The target is DNA N-6-adenine-methyltransferase (Dam), from ecological metagenomes.

Target sequence: MDRYWKTPPDLYQRLDAEFHFDHDPCPCPRPEGYNSLVLPWGRMNYCNPPFRKTDGNTHGPTAFVRKAIAEQAEGKSTVLLLPVQSYVNLLLEAGAELRSAGRTRFLEVDTGEPLPGPSPTFLAILKGKTP

Starting minibinder sequence: QEDEEIILMIRLFQFIARRRRRRRASGDESGSLSEAERREFRRLLRQLERLAREEYPDDPQVQQMIRFFENFYRSQ

Every structure and every effect on binding described here comes from computation, not from experiment.

## Round 1: binder positions 20 and 61

R20->L/Q61->N is expected to hurt binding. R20, in the binder's first helix, forms a salt bridge with target E93, which leucine cannot do. Q61, in the third helix, hydrogen bonds to the backbone of target V84 and P120, and the shorter asparagine may not reach. The variant has no reliable predicted placement, and either replacement could be responsible.

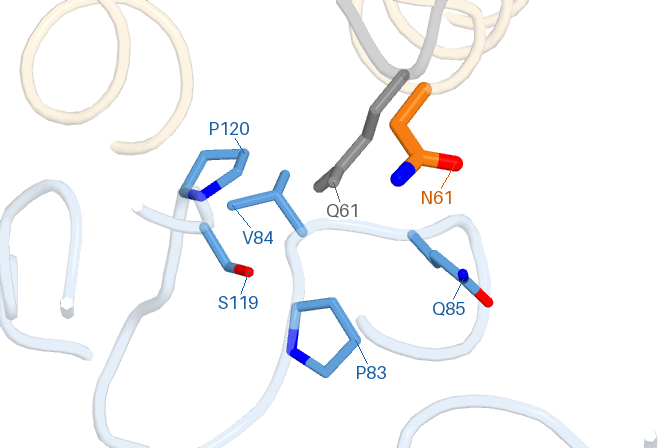
Binder Q61->N near target V84, Q85, S119 and P120, with the old side chain gray, the new one orange and target residues blue. Only one of the repeated predictions is pictured each time, with dashes for its possible hydrogen bonds; the discussion ignores those that don't recur across predictions.

## Round 2: binder positions 59 and 61

With D59->Q/Q61->S, the design is expected to be a weaker binder. Glutamine lacks the charge that lets binder loop residue D59 pair with target R103, and serine has much less reach than Q61. How this variant sits on the target is uncertain, and the two effects cannot be separated.

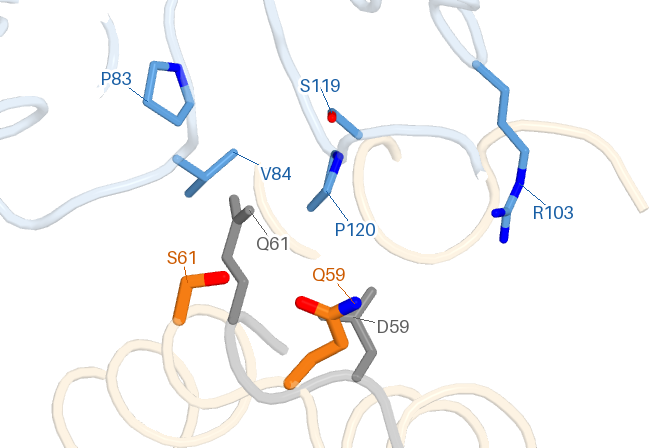
Binder D59->Q/Q61->S beside target V84, R103, S119 and P120.

## Round 3: binder position 6

I6->V is expected to make little difference. From the first helix, I6 lies against target strand residues S100, G102 and T121 and loop residue P120. Valine, one carbon smaller, keeps all but the T121 contact, so that carbon seems dispensable. The starting design remains the running best.

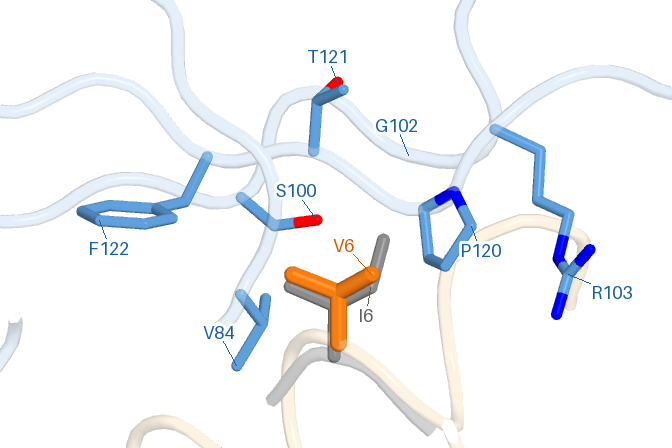
Binder I6->V among target S100, G102, P120 and T121.

## Round 4: binder position 6

I6->L is expected to hurt badly, and the complex can no longer be modelled with confidence. Leucine matches isoleucine in size but branches farther from the backbone. The target surface around G102 and P120 may need the close-in branching that isoleucine and valine share.

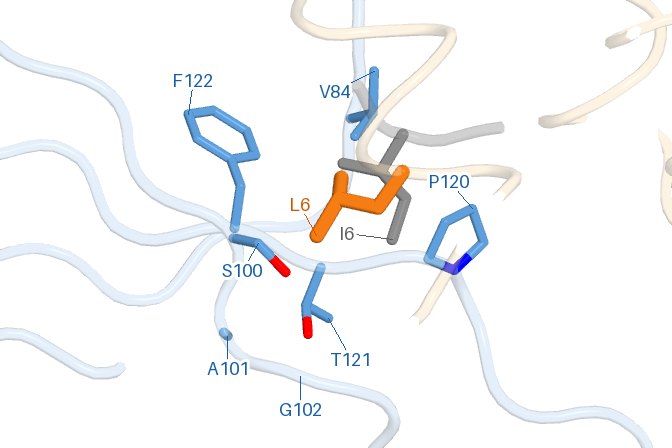
Binder I6->L with target S100, G102, P120 and T121.

## Round 5: binder position 13

F13->Y is expected to give a much weaker binder. F13, in the first helix, rests on target helix residues S86, V88 and N89. Tyrosine adds a hydroxyl that needs room and a hydrogen-bond partner. This design may not accommodate it, though no dependable structure emerges to show why.

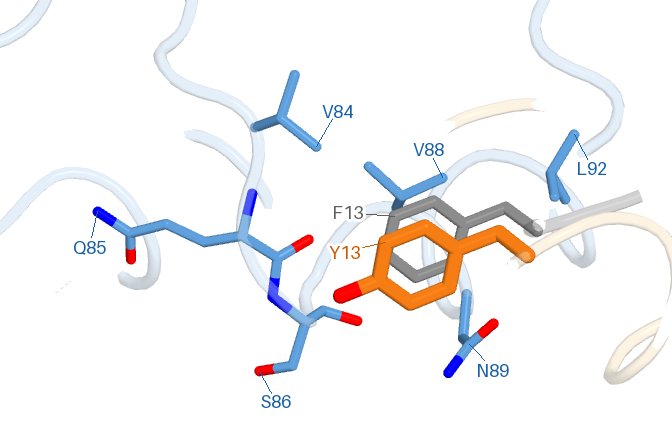
Binder F13->Y facing target S86, V88 and N89.

## Round 6: binder position 17

A17->H is expected to help. Both residues touch target L92 from the binder's first helix, so no new partner accounts for the gain. The histidine ring plausibly covers more of the leucine than alanine's methyl group can. H17 is carried forward in the new running best.

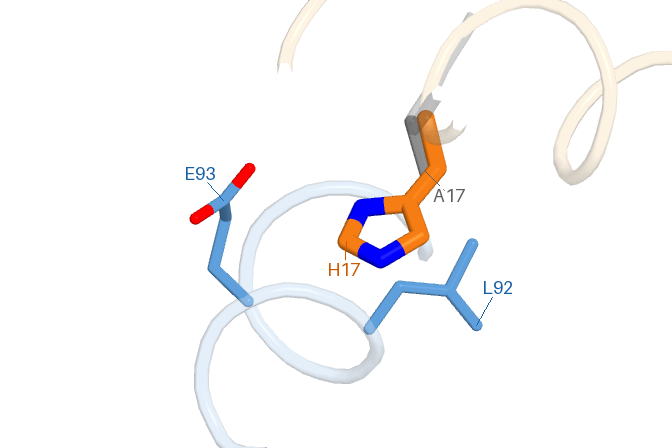
Binder A17->H next to target L92 and E93.

## Round 7: binder position 13

F13->Y, now alongside H17, is expected to hurt. The tyrosine keeps contact with target S86 and V88, trades N89 for V84 and Q85, and hydrogen bonds to the S86 backbone. Meanwhile binder Q61 loses its hydrogen bond to the target V84 backbone. A new bond need not be a net gain when neighboring contacts shift around it.

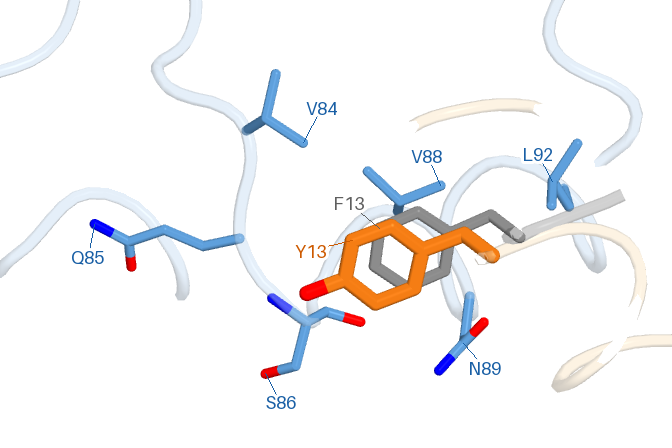
Binder F13->Y amid target V84, Q85, S86, V88 and N89.

## Round 8: binder position 24

R24->K is expected to leave binding about the same. Lysine preserves the salt bridge from the first helix to target E93, suggesting that either long, positive side chain will serve. The running best keeps R24.

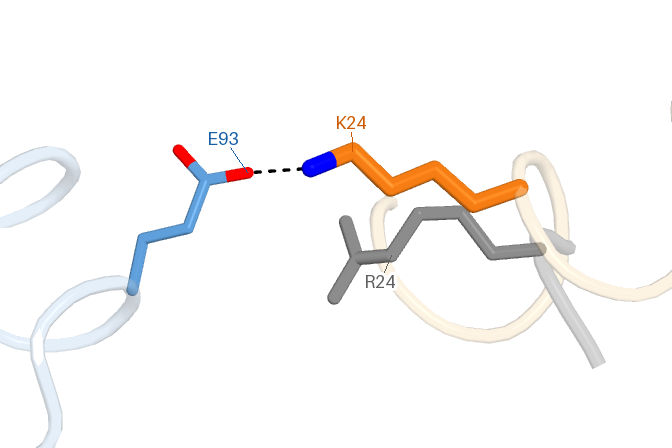
Binder R24->K opposite target E93.

## Round 9: binder positions 10 and 13

I10->S/F13->M is expected to hurt severely. In the running best, I10 only grazes target strand residues L98, R99, S100 and F122, while F13 lies on the target helix. Serine puts a small polar group near nonpolar side chains, and methionine gives up the flat aromatic ring. Either could explain why the variant finds no clear binding position.

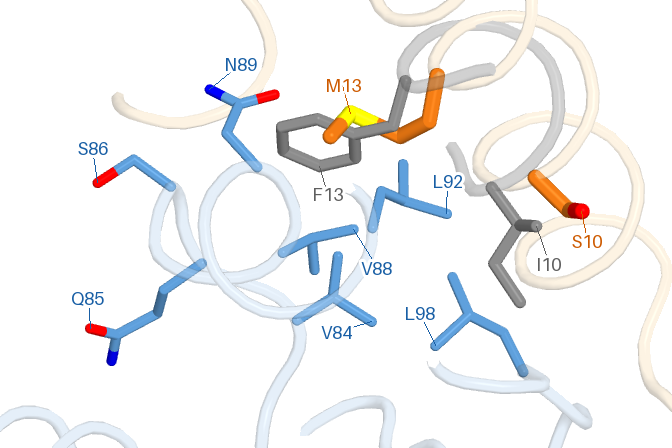
Binder I10->S/F13->M, overlaid on the earlier design's pose, near target S86, V88, N89 and L98.

## Round 10: binder position 3

A much weaker binder is expected from D3->F. Near the start of the first helix, D3 sits against target S100 and hydrogen bonds to it. Phenylalanine cannot make that bond and is far bulkier, which may be why the predicted docking becomes unreliable.

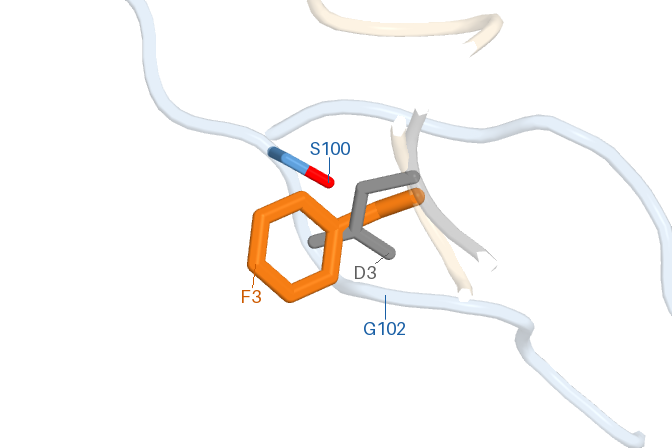
Binder D3->F by target S100 and G102.

## Round 11: binder position 10

I10->V is expected to hurt greatly, leaving the binder's placement in doubt. The light contacts of I10 around target L98 and F122 do not explain so large an effect. Its extra carbon may fill a gap or support the binder's own fold. A trim tolerated at position 6 is not tolerated one helical turn away.

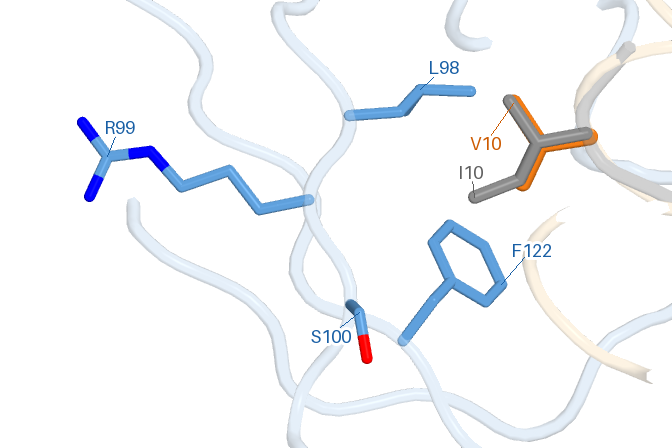
Binder I10->V near target L98, R99, S100 and F122.

## Round 12: binder positions 3 and 6

D3->E/I6->F is expected to make a far weaker binder. Glutamate keeps the charge of D3 but moves it outward, possibly spoiling the bond to target S100. Phenylalanine brings a large ring to where I6 fits against target G102 and P120. Crowding is plausible, but no trustworthy complex is predicted and neither replacement is tested alone.

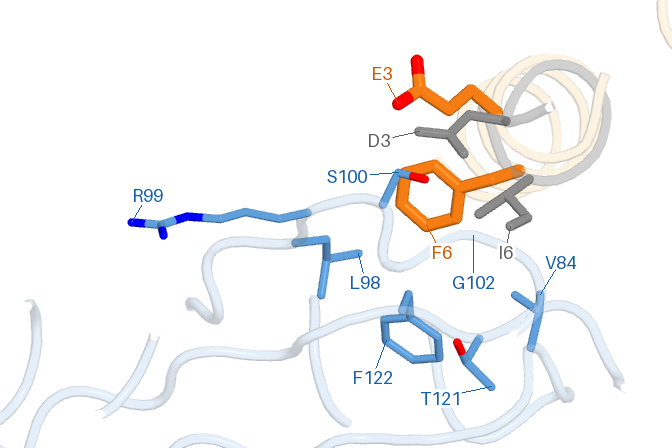
Binder D3->E/I6->F along target S100, G102, T121 and F122.

## Round 13: binder position 3

D3->Q is expected to hurt. The hydrogen bond to target S100 disappears, and glutamine merely brushes S100 and G102. Polarity alone appears insufficient here: aspartate's short reach, its charge or both seem to matter.

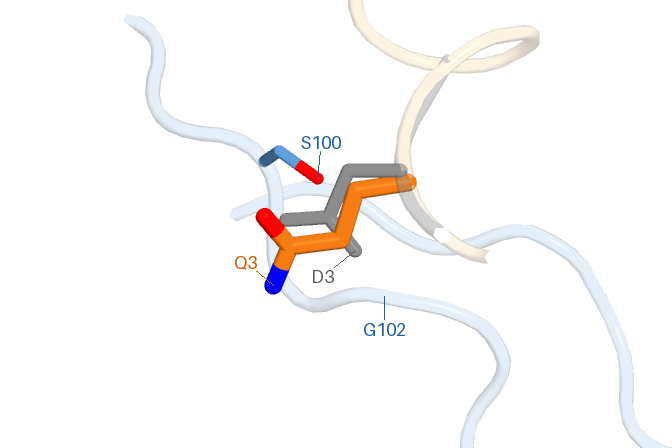
Binder D3->Q beside target S100 and G102.

## Round 14: binder positions 3 and 17

D3->G/H17->A is expected to hurt substantially. Glycine has no side chain to bond with target S100 and tends to loosen a helix. Alanine still touches target L92, while binder Q61 loses its bond to the target V84 backbone. Undoing round 6 probably accounts for some of the loss, but glycine's share is unknown.

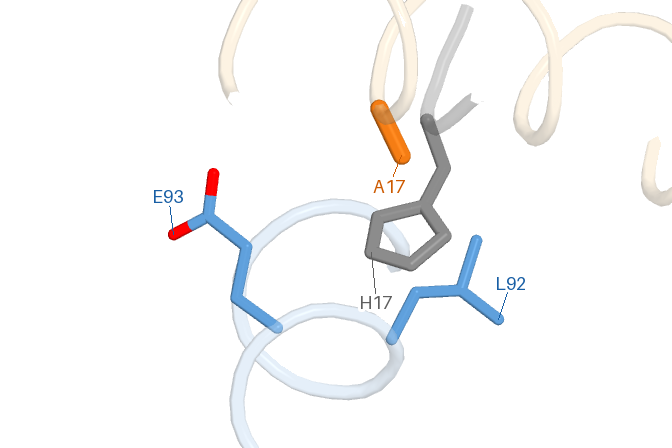
Binder H17->A with target L92 and E93.

## Round 15: binder position 6

With I6->P, a far weaker binder is expected, and its position on the target is unresolved. Proline lacks the backbone NH that a helix uses for hydrogen bonding. It may distort the very turn that lies against target S100, G102, P120 and T121.

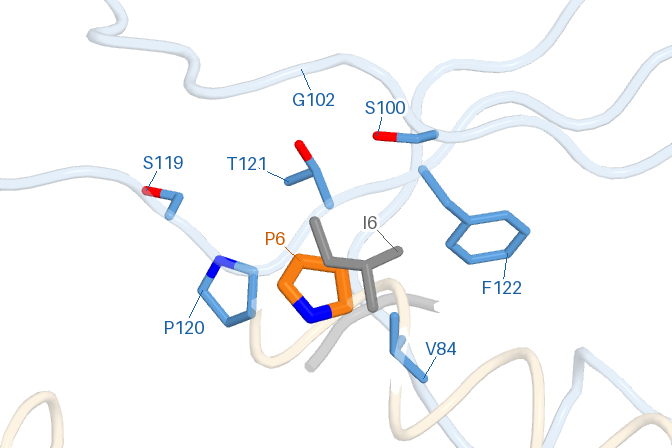
Binder I6->P near target S100, G102, P120 and T121.

## Round 16: binder positions 6 and 13

I6->V/F13->Y is expected to be a stronger binder. V6 keeps all the target partners of I6, and Y13 lies on target V84, Q85, S86 and V88. Binder E2 gains contact with target G102 and R103, including a hydrogen bond to the R103 backbone. Binder Q61 loses its bond to target V84, and binder M65 leaves target Q85.

Separately, valine made little difference in the starting design and tyrosine was unfavorable in both designs tested. The smaller valine may let the helix settle in a way that suits tyrosine and draws E2 closer. Both replacements join the running best.

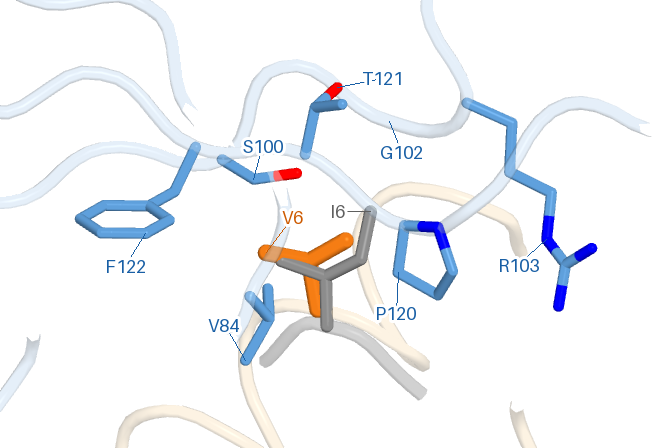
Binder I6->V against target S100, G102, R103, P120 and T121.

## Round 17: binder positions 2 and 61

E2->K/Q61->E is expected to hurt heavily. In the running best, E2 bonds to the target R103 backbone and forms a salt bridge with target R105. Lysine loses both and places a positive charge near these arginines, only skimming G102 and R103. Q61 by now just grazes target S119, and glutamate makes no lasting contact. The charge reversal is the likelier cause, though it is not tested alone.

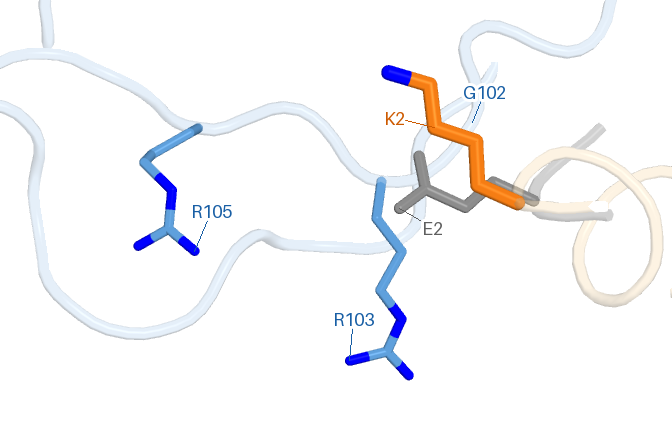
Binder E2->K near target G102, R103 and R105.

## Round 18: binder position 65

M65->Q is expected to help. In the third helix, M65 rests on target V84, whereas glutamine has only slight contact with V84 and Q85. These contacts do not explain the gain, although a polar side chain may be more comfortable at a partly exposed edge. Q65 enters the running best.

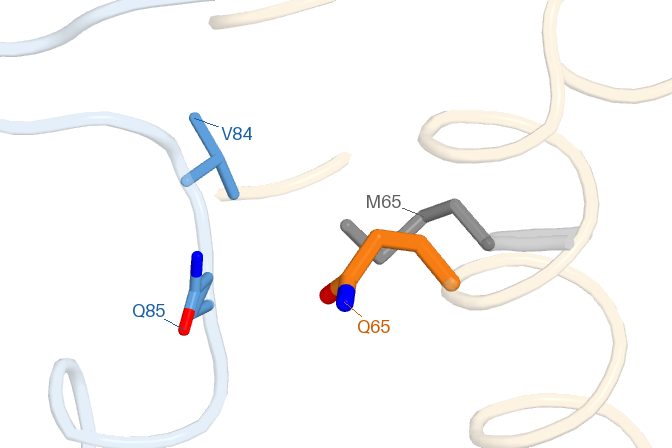
Binder M65->Q beside target V84 and Q85.

## Round 19: binder position 13

Y13->F is expected to give a weaker binder. In the running best, Y13 lies on target Q85, S86, V88 and N89 and hydrogen bonds to the S86 backbone. Phenylalanine trades N89 for V84 and loses that bond. The hydroxyl therefore seems useful in this design, which has V6 and Q65, despite being unfavorable in rounds 5 and 7. Y13 stays.

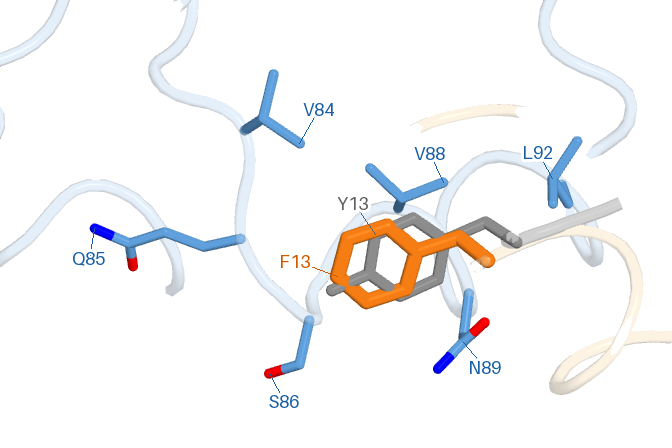
Binder Y13->F among target V84, Q85, S86, V88 and N89.

## The resulting design and the target's preferences

The best design overall carries I6->V/F13->Y/A17->H/M65->Q. It is expected to be a much stronger binder than the starting design, and its interface is predicted with confidence.

Final sequence: QEDEEVILMIRLYQFIHRRRRRRRASGDESGSLSEAERREFRRLLRQLERLAREEYPDDPQVQQQIRFFENFYRSQ

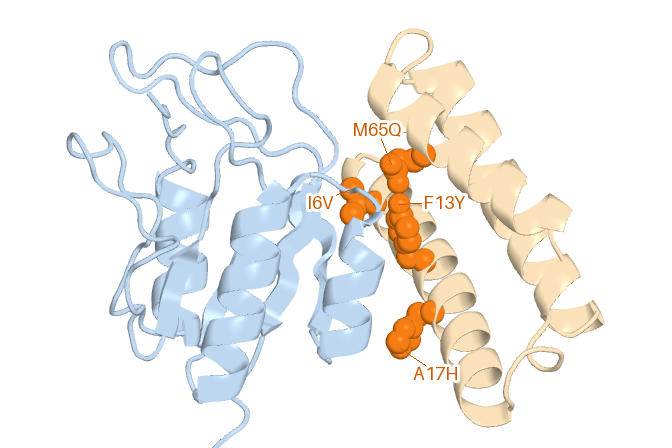
The final complex, with the target pale blue, the binder pale orange and the side chains that differ from the start as orange spheres.

The predictions favor an interface carried mainly by the binder's first helix. Its beginning suits acidic side chains: E2 pairs with target R105, E5 with target R103, and the short D3 hydrogen bonds to target S100. Binder loop residues Y56 and D59 also engage R103.

The middle of the helix calls for precise nonpolar shapes. Position 6 suits valine or isoleucine against target G102 and P120, M9 covers target V84 and P120, and position 10 favors isoleucine by target L98. Position 13 suits an aromatic ring on the target helix around S86, with tyrosine preferred only in designs that also have V6.

Farther along, histidine is favored over alanine at position 17, where it joins Q14 on target L92. Either arginine or lysine at position 24 can pair with target E93. In the third helix, Q61 bonds to target S119, V62 rests on target P120, and glutamine is favored over methionine at position 65. Every variant that replaces Q61 fares worse, though always with a second replacement present.

The predictions argue against leucine or proline at position 6, shortening I10, and replacing D3 with phenylalanine or glutamine. Less directly, they discourage large rings at position 6 and positive charge facing target R103 and R105. They also favor judging positions 6 and 13 together, since the better residue at one appears to depend on the other.